# Designing a minibinder against GltR: a substitution-by-substitution review

A tryptophan stands out on the surface targeted here, a broad aromatic side chain with hydrophobic neighbors and charged residues close by. It belongs to the HTH-type transcriptional regulator GltR from Lachnospiraceae, and the sequence used may be one domain of that protein. The binder is an 89-residue minibinder. Every structure and every outcome below was computed, not measured, so real binding may differ.

Target sequence: MDKNLLKYLAFVKTVDTGSFTKAADSLNYAQSSISKMIADLEKEWGISLLQRNKKGVCLTSSGKQIQPYVRKIVSDFEEIQQKVNEINGIQSGTVRIGTFSSVAINWLSDVFARFQKDYPGIDYEMLLGDYEEVEKWIDEGRVDCGFLRLPAGGPLM

Starting binder sequence: HKSTEEIKAKYILLVVIIYLEIIEEKMINSDNLEELDEFYELMYFIFRNPKHFDKEQIKMLQNAIKKLEKAYIEIKKKIKKKKKKKKKN

Here is the predicted structure of the unmutated complex.
Amino acid sequence: MDKNLLKYLAFVKTVDTGSFTKAADSLNYAQSSISKMIADLEKEWGISLLQRNKKGVCLTSSGKQIQPYVRKIVSDFEEIQQKVNEINGIQSGTVRIGTFSSVAINWLSDVFARFQKDYPGIDYEMLLGDYEEVEKWIDEGRVDCGFLRLPAGGPLM
Amino acid sequence: HKSTEEIKAKYILLVVIIYLEIIEEKMINSDNLEELDEFYELMYFIFRNPKHFDKEQIKMLQNAIKKLEKAYIEIKKKIKKKKKKKKKN
Repeated sequence: MDKNLLKYLAFVKTVDTGSFTKAADSLNYAQSSISKMIADLEKEWGISLLQRNKKGVCLTSSGKQIQPYVRKIVSDFEEIQQKVNEINGIQSGTVRIGTFSSVAINWLSDVFARFQKDYPGIDYEMLLGDYEEVEKWIDEGRVDCGFLRLPAGGPLM
Repeated sequence: HKSTEEIKAKYILLVVIIYLEIIEEKMINSDNLEELDEFYELMYFIFRNPKHFDKEQIKMLQNAIKKLEKAYIEIKKKIKKKKKKKKKN
């Protein structure tokens, strides 16, 4: 069971970044190791999880069906470490933010730099997407907060 | 003794408030209605777990939003007056 956890992490990270190279950098592995881990998982399960297209790496139909279950396992594993740290009096975790605007990414990066001093155990991730993607990430629990464009008719709560 | 989730909620709240302050600053320096509206439109946000905020935190957020909306109205009037004055010349 534990030997597959790294493969689940590799799969989830590759989905999130759309790139084997970016996933490898995030996990501190060679790109070939990430690609191999996912290929091994596909072989073990007898299904294709990922495919390449014009935009990069994305989910297959089978990958879309399996992803929520794999993501839940990864999330629960991360919660174990967060709880252990909390018991030991260590504050740790990741704040995940979705935004539709690259301008907002620049502004938010400066804000996060200011707060690293006060919250050294809290990391951040930012995901750039369109309006529908950001709303979807909120609904899925993929991000903690989303920055969006005001719709016609005024601000929403 | 605060949980990790309470600390993350405070972190997110402070980030959003500062983000709104940046928008307000950009609006103040806007020269025309198109530029003003472009910054104002960036103010929309959604939290995944708004139930983690207490009453004081919600009030802080409501006050920040209200301040931004007041600024938008005032700056919009200022830009319209400049446009009217320039048209007269």

The tryptophan is target W107. In the starting model, binder residues Y19, I22 and K26 from helix 1 and F39 and L42 from helix 2 gathered around it. Further along helix 1, Y11, L14, V15 and I18 lay against target F115. The first strand of the binder, with the loops at either end, ran beside target residues 144–150, where backbone hydrogen bonds and contacts with F147 held it. Binder R48 also formed a salt bridge with target D144.

## F45Y

This variant replaced the phenylalanine in binder strand 1 with tyrosine. It ranked lower than the parent sequence, which was kept. F45 had sat against target F147. Y45 kept that contact and added M157, while neighboring binder Y44 reached P155. The extra contacts did not help, perhaps because the site has little tolerance for a side chain larger than phenylalanine.

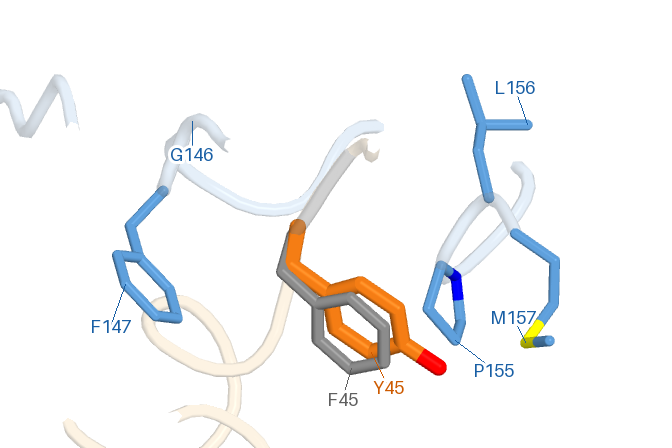
F45Y, with the old side chain in gray, the new one in orange and target residues including F147, P155 and M157 in blue. In every panel, a dashed line is a polar contact in that particular model; the text follows the consensus of the predictions, so the two can differ.

## D37N

Here a helix 2 aspartate became asparagine, which removed its negative charge. Predicted binding was essentially unchanged, and the parent sequence stayed in place. Neither D37 nor N37 had a lasting contact with the target, so the charge probably mattered little to the interface.

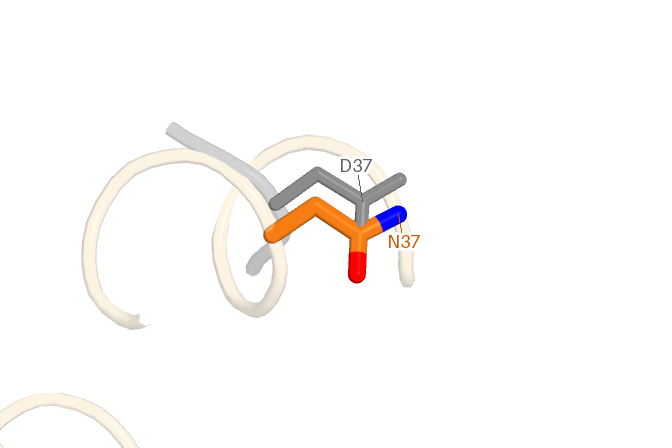
D37N, at a position with no target residue close enough to be drawn.

## F39I + Y44D

This variant paired a smaller hydrophobic residue in helix 2 with an acidic one in the loop before strand 1. Predicted binding was strongly reduced, and neither substitution was carried forward. F39 had rested on target W107, and I39 made only slight contact. Y44 had touched L148, R149 and L150 and shared a backbone hydrogen bond with L148. D44 kept only R149, now through a salt bridge. The binder also shifted on the target, and binder K8 came near R96, a repulsive pairing. Losing an aromatic ring beside W107 may have contributed, but the pair cannot be separated.

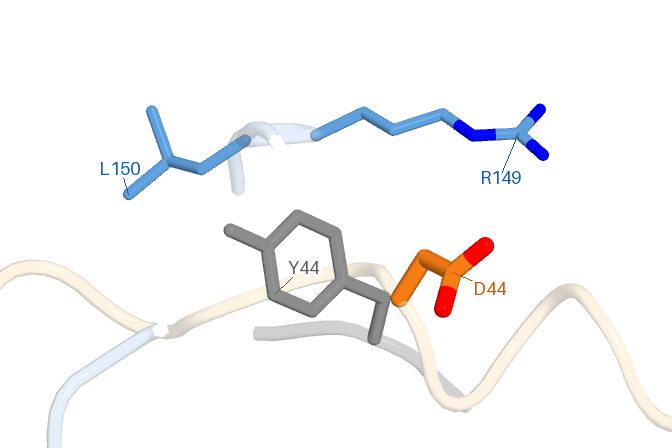
Y44D from the F39I + Y44D variant, with the old binder laid onto the new pose, near target R149 and L150.

## Y40P

Proline replaced a tyrosine within helix 2. The variant ranked far below the parent sequence, which was retained. Y40 had lain against target L150. With P40 the model gave no dependable placement, so its contacts cannot be compared. Proline generally disrupts the interior of a helix, which is the likeliest reason.

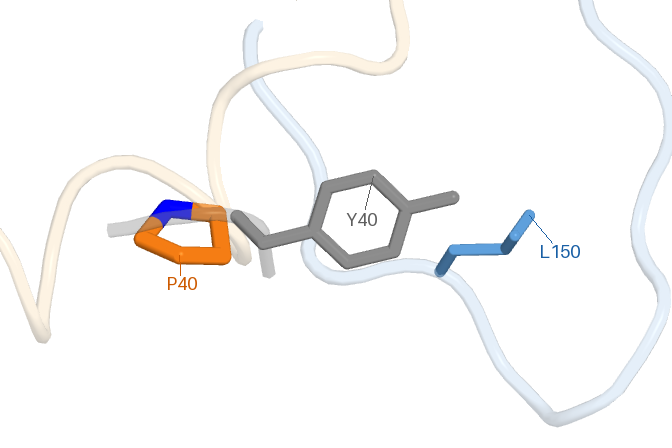
Y40P, beside target L150.

## H1S + Y44D

Y44D was tried again, this time with serine in place of the N-terminal histidine. The variant ranked lower, and the parent sequence was unchanged. H1 had made slight contact with target E86, while the backbone of S1 hydrogen-bonded to E79. D44 lost the side-chain contacts of Y44, and its backbone hydrogen bond moved from L148 to L150. The binder shifted again, and K8 gained a salt bridge with D144 but sat near R96. The lost tyrosine contacts may explain the drop, although the two substitutions were not tested apart.

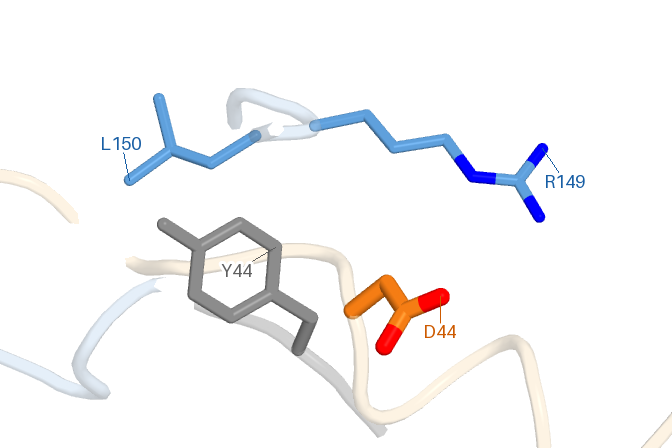
Y44D from the H1S + Y44D variant, with the old binder laid onto the new pose, near target R149 and L150.

## E69K

This substitution reversed the charge of a helix 3 residue at the edge of the interface. Predicted binding was about the same, and the parent sequence was kept. E69 had only grazed target P155, and K69 had no steady contact. Two helix 1 contacts also disappeared, Y11 with Y119 and I18 with F115, without a visible penalty. The position is probably too peripheral for its charge to count.

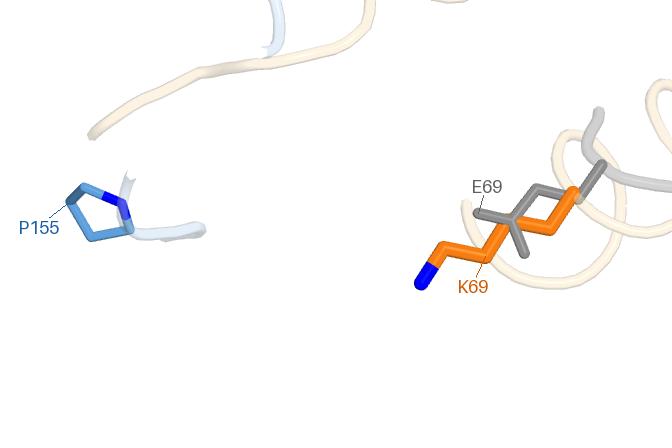
E69K, near target P155.

## L14K

A leucine in the middle of helix 1 became lysine. Predicted binding improved, and this variant became the new parent sequence. L14 had rested on target F115. K14 kept that contact, added Y119 and formed a salt bridge with D118. Elsewhere, K8 gained a salt bridge with D144 and lost V95, while I7 lost Y119 and Y11 lost F112. The likely benefit is the new positive charge beside D118, gained without giving up F115.

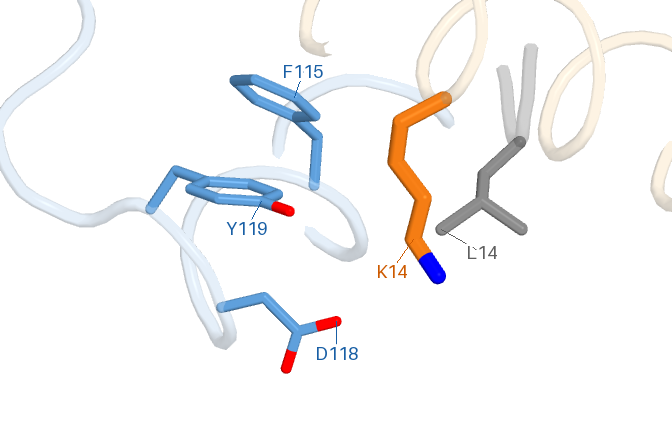
L14K, with target F115, D118 and Y119.

## I18V + L42N

This variant shortened a helix 1 side chain and placed a polar residue in helix 2. It ranked far lower, so the L14K parent sequence stood. V18 kept target V111 and R114 but lost F115. N42 still touched W107, as L42 had. The pose moved, and K8 lost its hydrogen bond to the backbone of T94. A polar amide is a poorer match than leucine for an aromatic surface, which may have hurt, but the share due to each substitution is unknown.

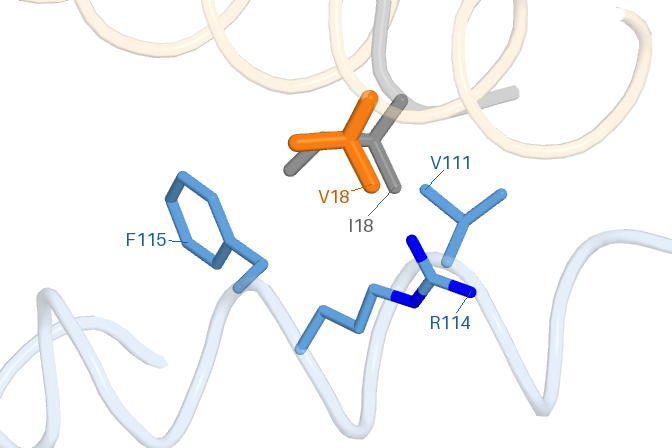
I18V from the I18V + L42N variant, with target V111, R114 and F115.

## Y44D + I46K

Y44D returned, now alongside a lysine in strand 1 and on the L14K background. Predicted binding improved, and both substitutions joined the parent sequence. D44 kept its contacts with target L148, R149 and L150 and its backbone hydrogen bond with L148, losing only Y131. K46 kept I138 and its backbone hydrogen bond with G146 but gave up L148. Around them, V15 reached I97, I22 reached W107 and Y40 reached P155. An acidic residue beside R149 is a favorable charge match, yet the contacts do not show which substitution helped.

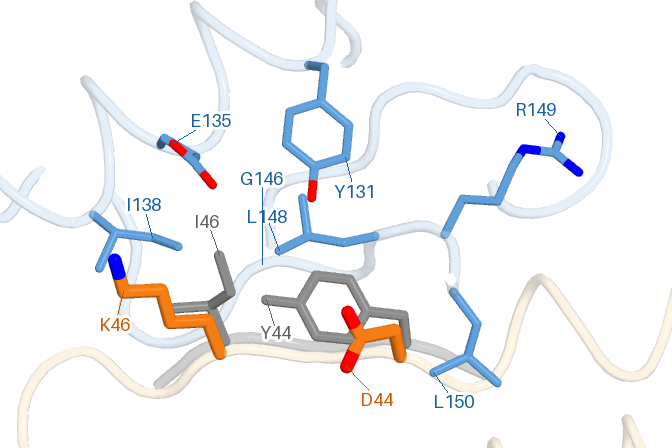
Y44D + I46K, with target residues including I138, G146, L148, R149 and L150.

## Y40H

The helix 2 tyrosine was next replaced by histidine. Predicted binding was unchanged, and Y40 stayed in the parent sequence. Y40 had rested on target L150 and P155, whereas the smaller H40 made only light contact with both. The tyrosine's contacts therefore seem to contribute little.

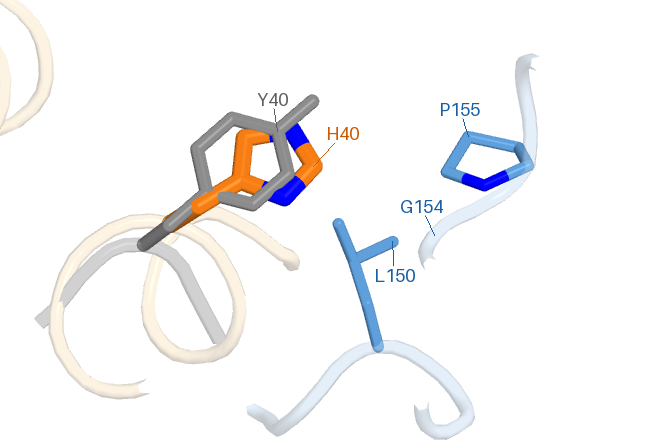
Y40H, with target L150, G154 and P155.

## F45W

Tryptophan took the place of the strand 1 phenylalanine. Predicted binding fell sharply, and the parent sequence was retained. W45 held on to target F147 and added G146, but V15 lost I97, V16 lost F147 and I22 lost W107. As with F45Y, a larger side chain gained local contact and still ranked lower, which suggests a size limit here.

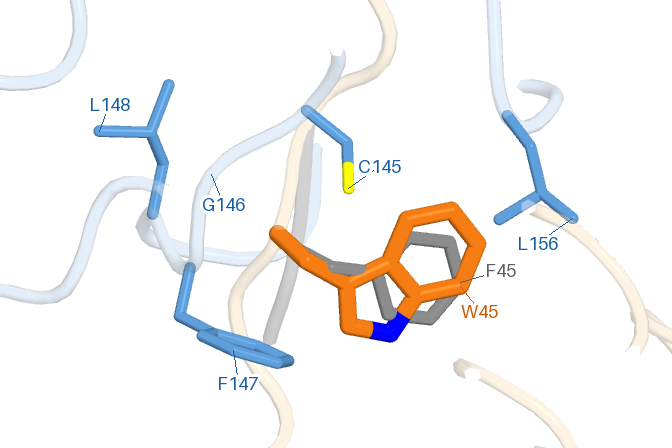
F45W, with target residues including G146, F147 and L148.

## E25L

This substitution exchanged a helix 1 glutamate for leucine. The variant ranked lower and was not adopted. E25 had formed a salt bridge with target R114, and L25 had only a glancing contact with it. An uncharged side chain cannot replace that ionic pairing, the most direct explanation for the loss.

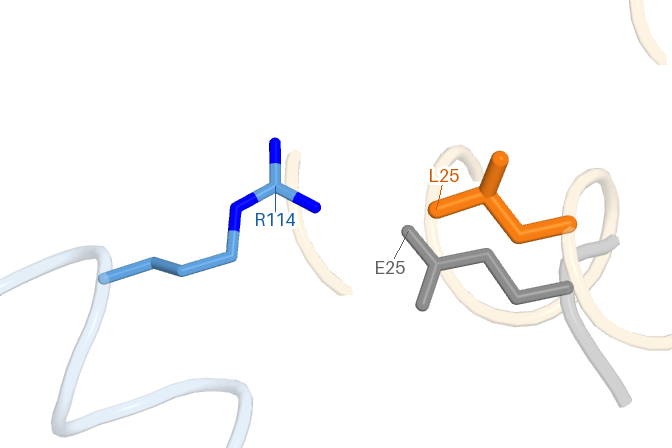
E25L, beside target R114.

## L42M + F45Y

A helix 2 leucine became methionine while F45Y was tested again. Predicted binding was reduced, and the parent sequence remained. M42 kept target W107 and gained R149, and Y45 still lay against F147. Y40, however, lost both L150 and P155. The added size at position 45 is a plausible cause, given F45Y alone, but this variant does not isolate it.

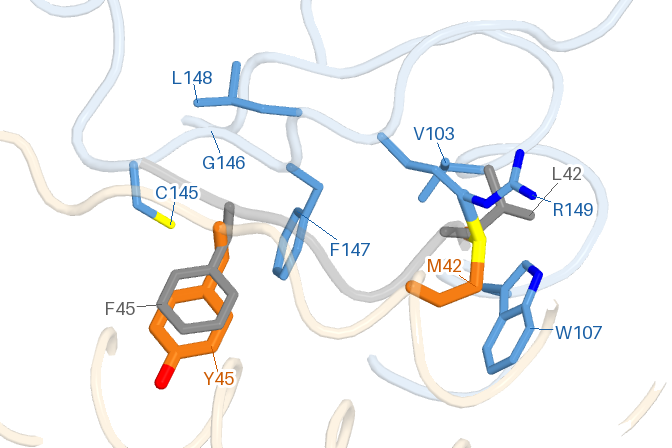
L42M + F45Y, with target residues including W107, F147 and R149.

## K10N + V16W

Two helix 1 residues changed, a lysine to asparagine and a valine to tryptophan. The variant ranked far lower, and neither change was kept. K10 had touched target Y119, and N10 had no steady contact. V16 had rested on F147, while W16 met C145 instead. The backbone hydrogen bond between binder E41 and target L150 was also lost. The bulk of W16 may have disturbed the fit, though K10N could share the blame.

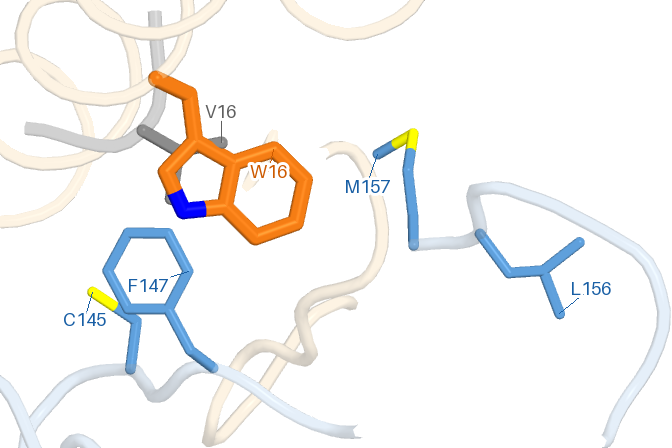
V16W from the K10N + V16W variant, with target C145, F147, L156 and M157.

## L42M

This time methionine was placed at position 42 alone. Predicted binding held steady, and L42 was retained. M42 kept target W107 and also reached F100, V103 and A104, while V15 lost I97 and Y40 lost P155. Both side chains are hydrophobic and similar in size, which probably explains the near-equal ranking.

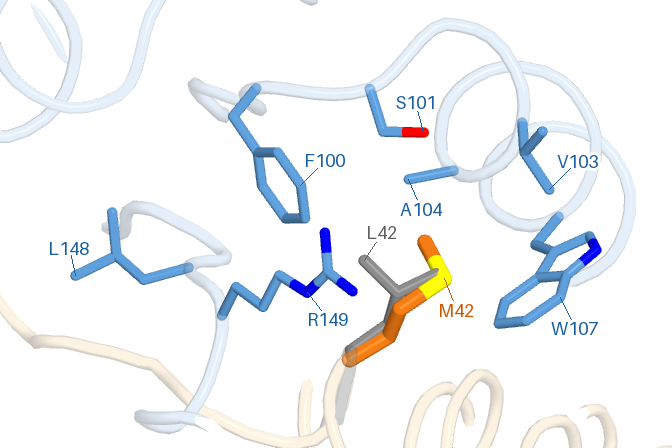
L42M, with target residues including F100, V103, A104 and W107.

## E41K

A helix 2 glutamate was reversed to lysine. Predicted binding barely moved, and the parent sequence was kept. E41 had formed a salt bridge with target R149, and K41 placed a like charge there. The backbone hydrogen bond with L150 survived, and binder E38 formed its own salt bridge with R149, which may have offset the lost attraction.

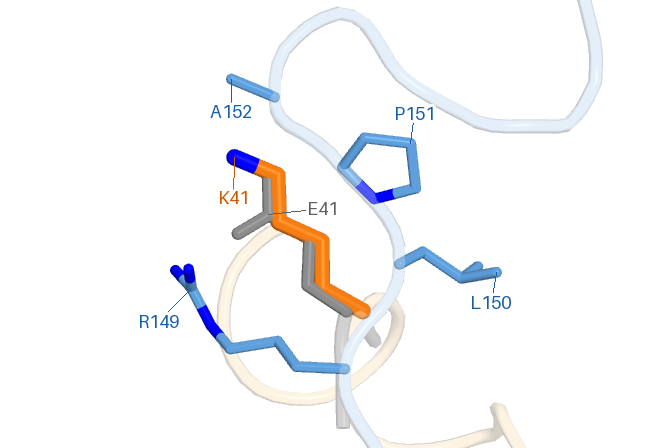
E41K, with target R149, L150, P151 and A152.

## Y11F + I23Y

This variant removed a hydroxyl from one helix 1 residue and put a large aromatic at another. It ranked far lower, and the parent sequence stood. F11 kept target F115, Y119 and I122 and added Q91. I23 had rested on W107, but Y23 made little contact with it, and I22 lost W107 too. Poor accommodation of the larger Y23 is a possible reason, but neither substitution was tested alone.

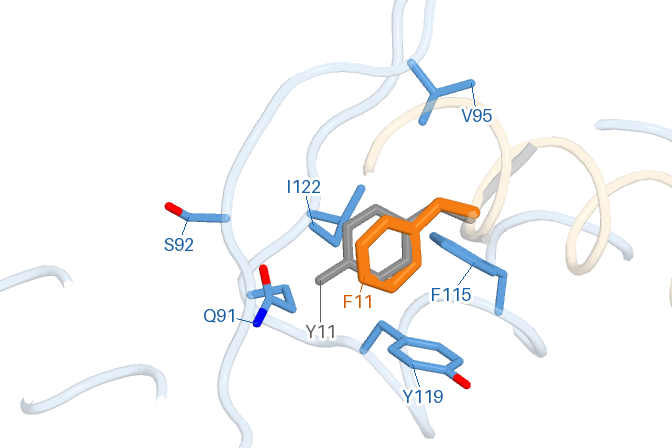
Y11F from the Y11F + I23Y variant, with target residues including Q91, F115, Y119 and I122.

## The resulting design

The best-ranked sequence was the start plus L14K, Y44D and I46K. It was predicted to bind better than the starting design, with a confidently modelled interface.

Final binder sequence: HKSTEEIKAKYILKVVIIYLEIIEEKMINSDNLEELDEFYELMDFKFRNPKHFDKEQIKMLQNAIKKLEKAYIEIKKKIKKKKKKKKKN

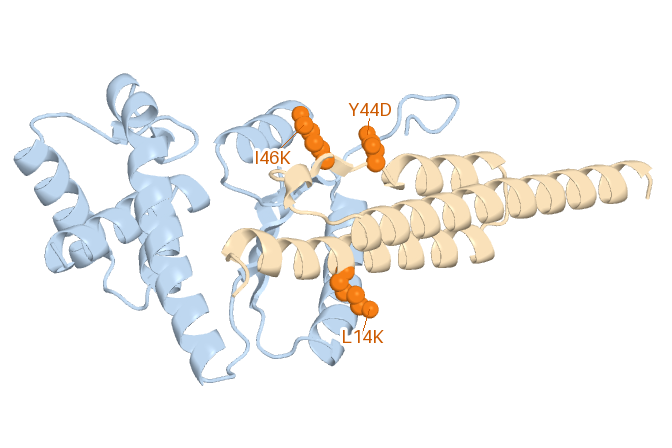
The whole final complex, with the target in pale blue, the binder in pale orange and the changed side chains as orange spheres.

## What this target wants from a binder

The predictions favor a hydrophobic helical face against W107 and F115, with charges placed where the target offers a partner. Lysine at binder position 14 suits D118 while still covering F115, and glutamate at 25 suits R114. Both were supported by single substitutions.

At position 42, leucine and methionine ranked alike against W107. Asparagine there, and isoleucine at 39, appeared only in poorly ranked pairs, so caution about them is reasonable but unproven.

Phenylalanine is favored at position 45 against F147, since both tyrosine and tryptophan ranked lower there. More contacts did not mean a better ranking. Larger residues at 16 and 23 also look risky, though each was tested only with a partner.

Position 40 tolerated histidine but not proline, so an intact helix 2 seems to matter more than the tyrosine itself. Position 41 accepted either charge while its backbone hydrogen bond with L150 remained. Positions 37 and 69 appear free to vary.

Aspartate at 44 is the least settled lesson. It ranked lower in two pairs on the starting sequence and higher with I46K once K14 was present. The predictions favor D44 and K46 together on that background, and say nothing firm about either alone.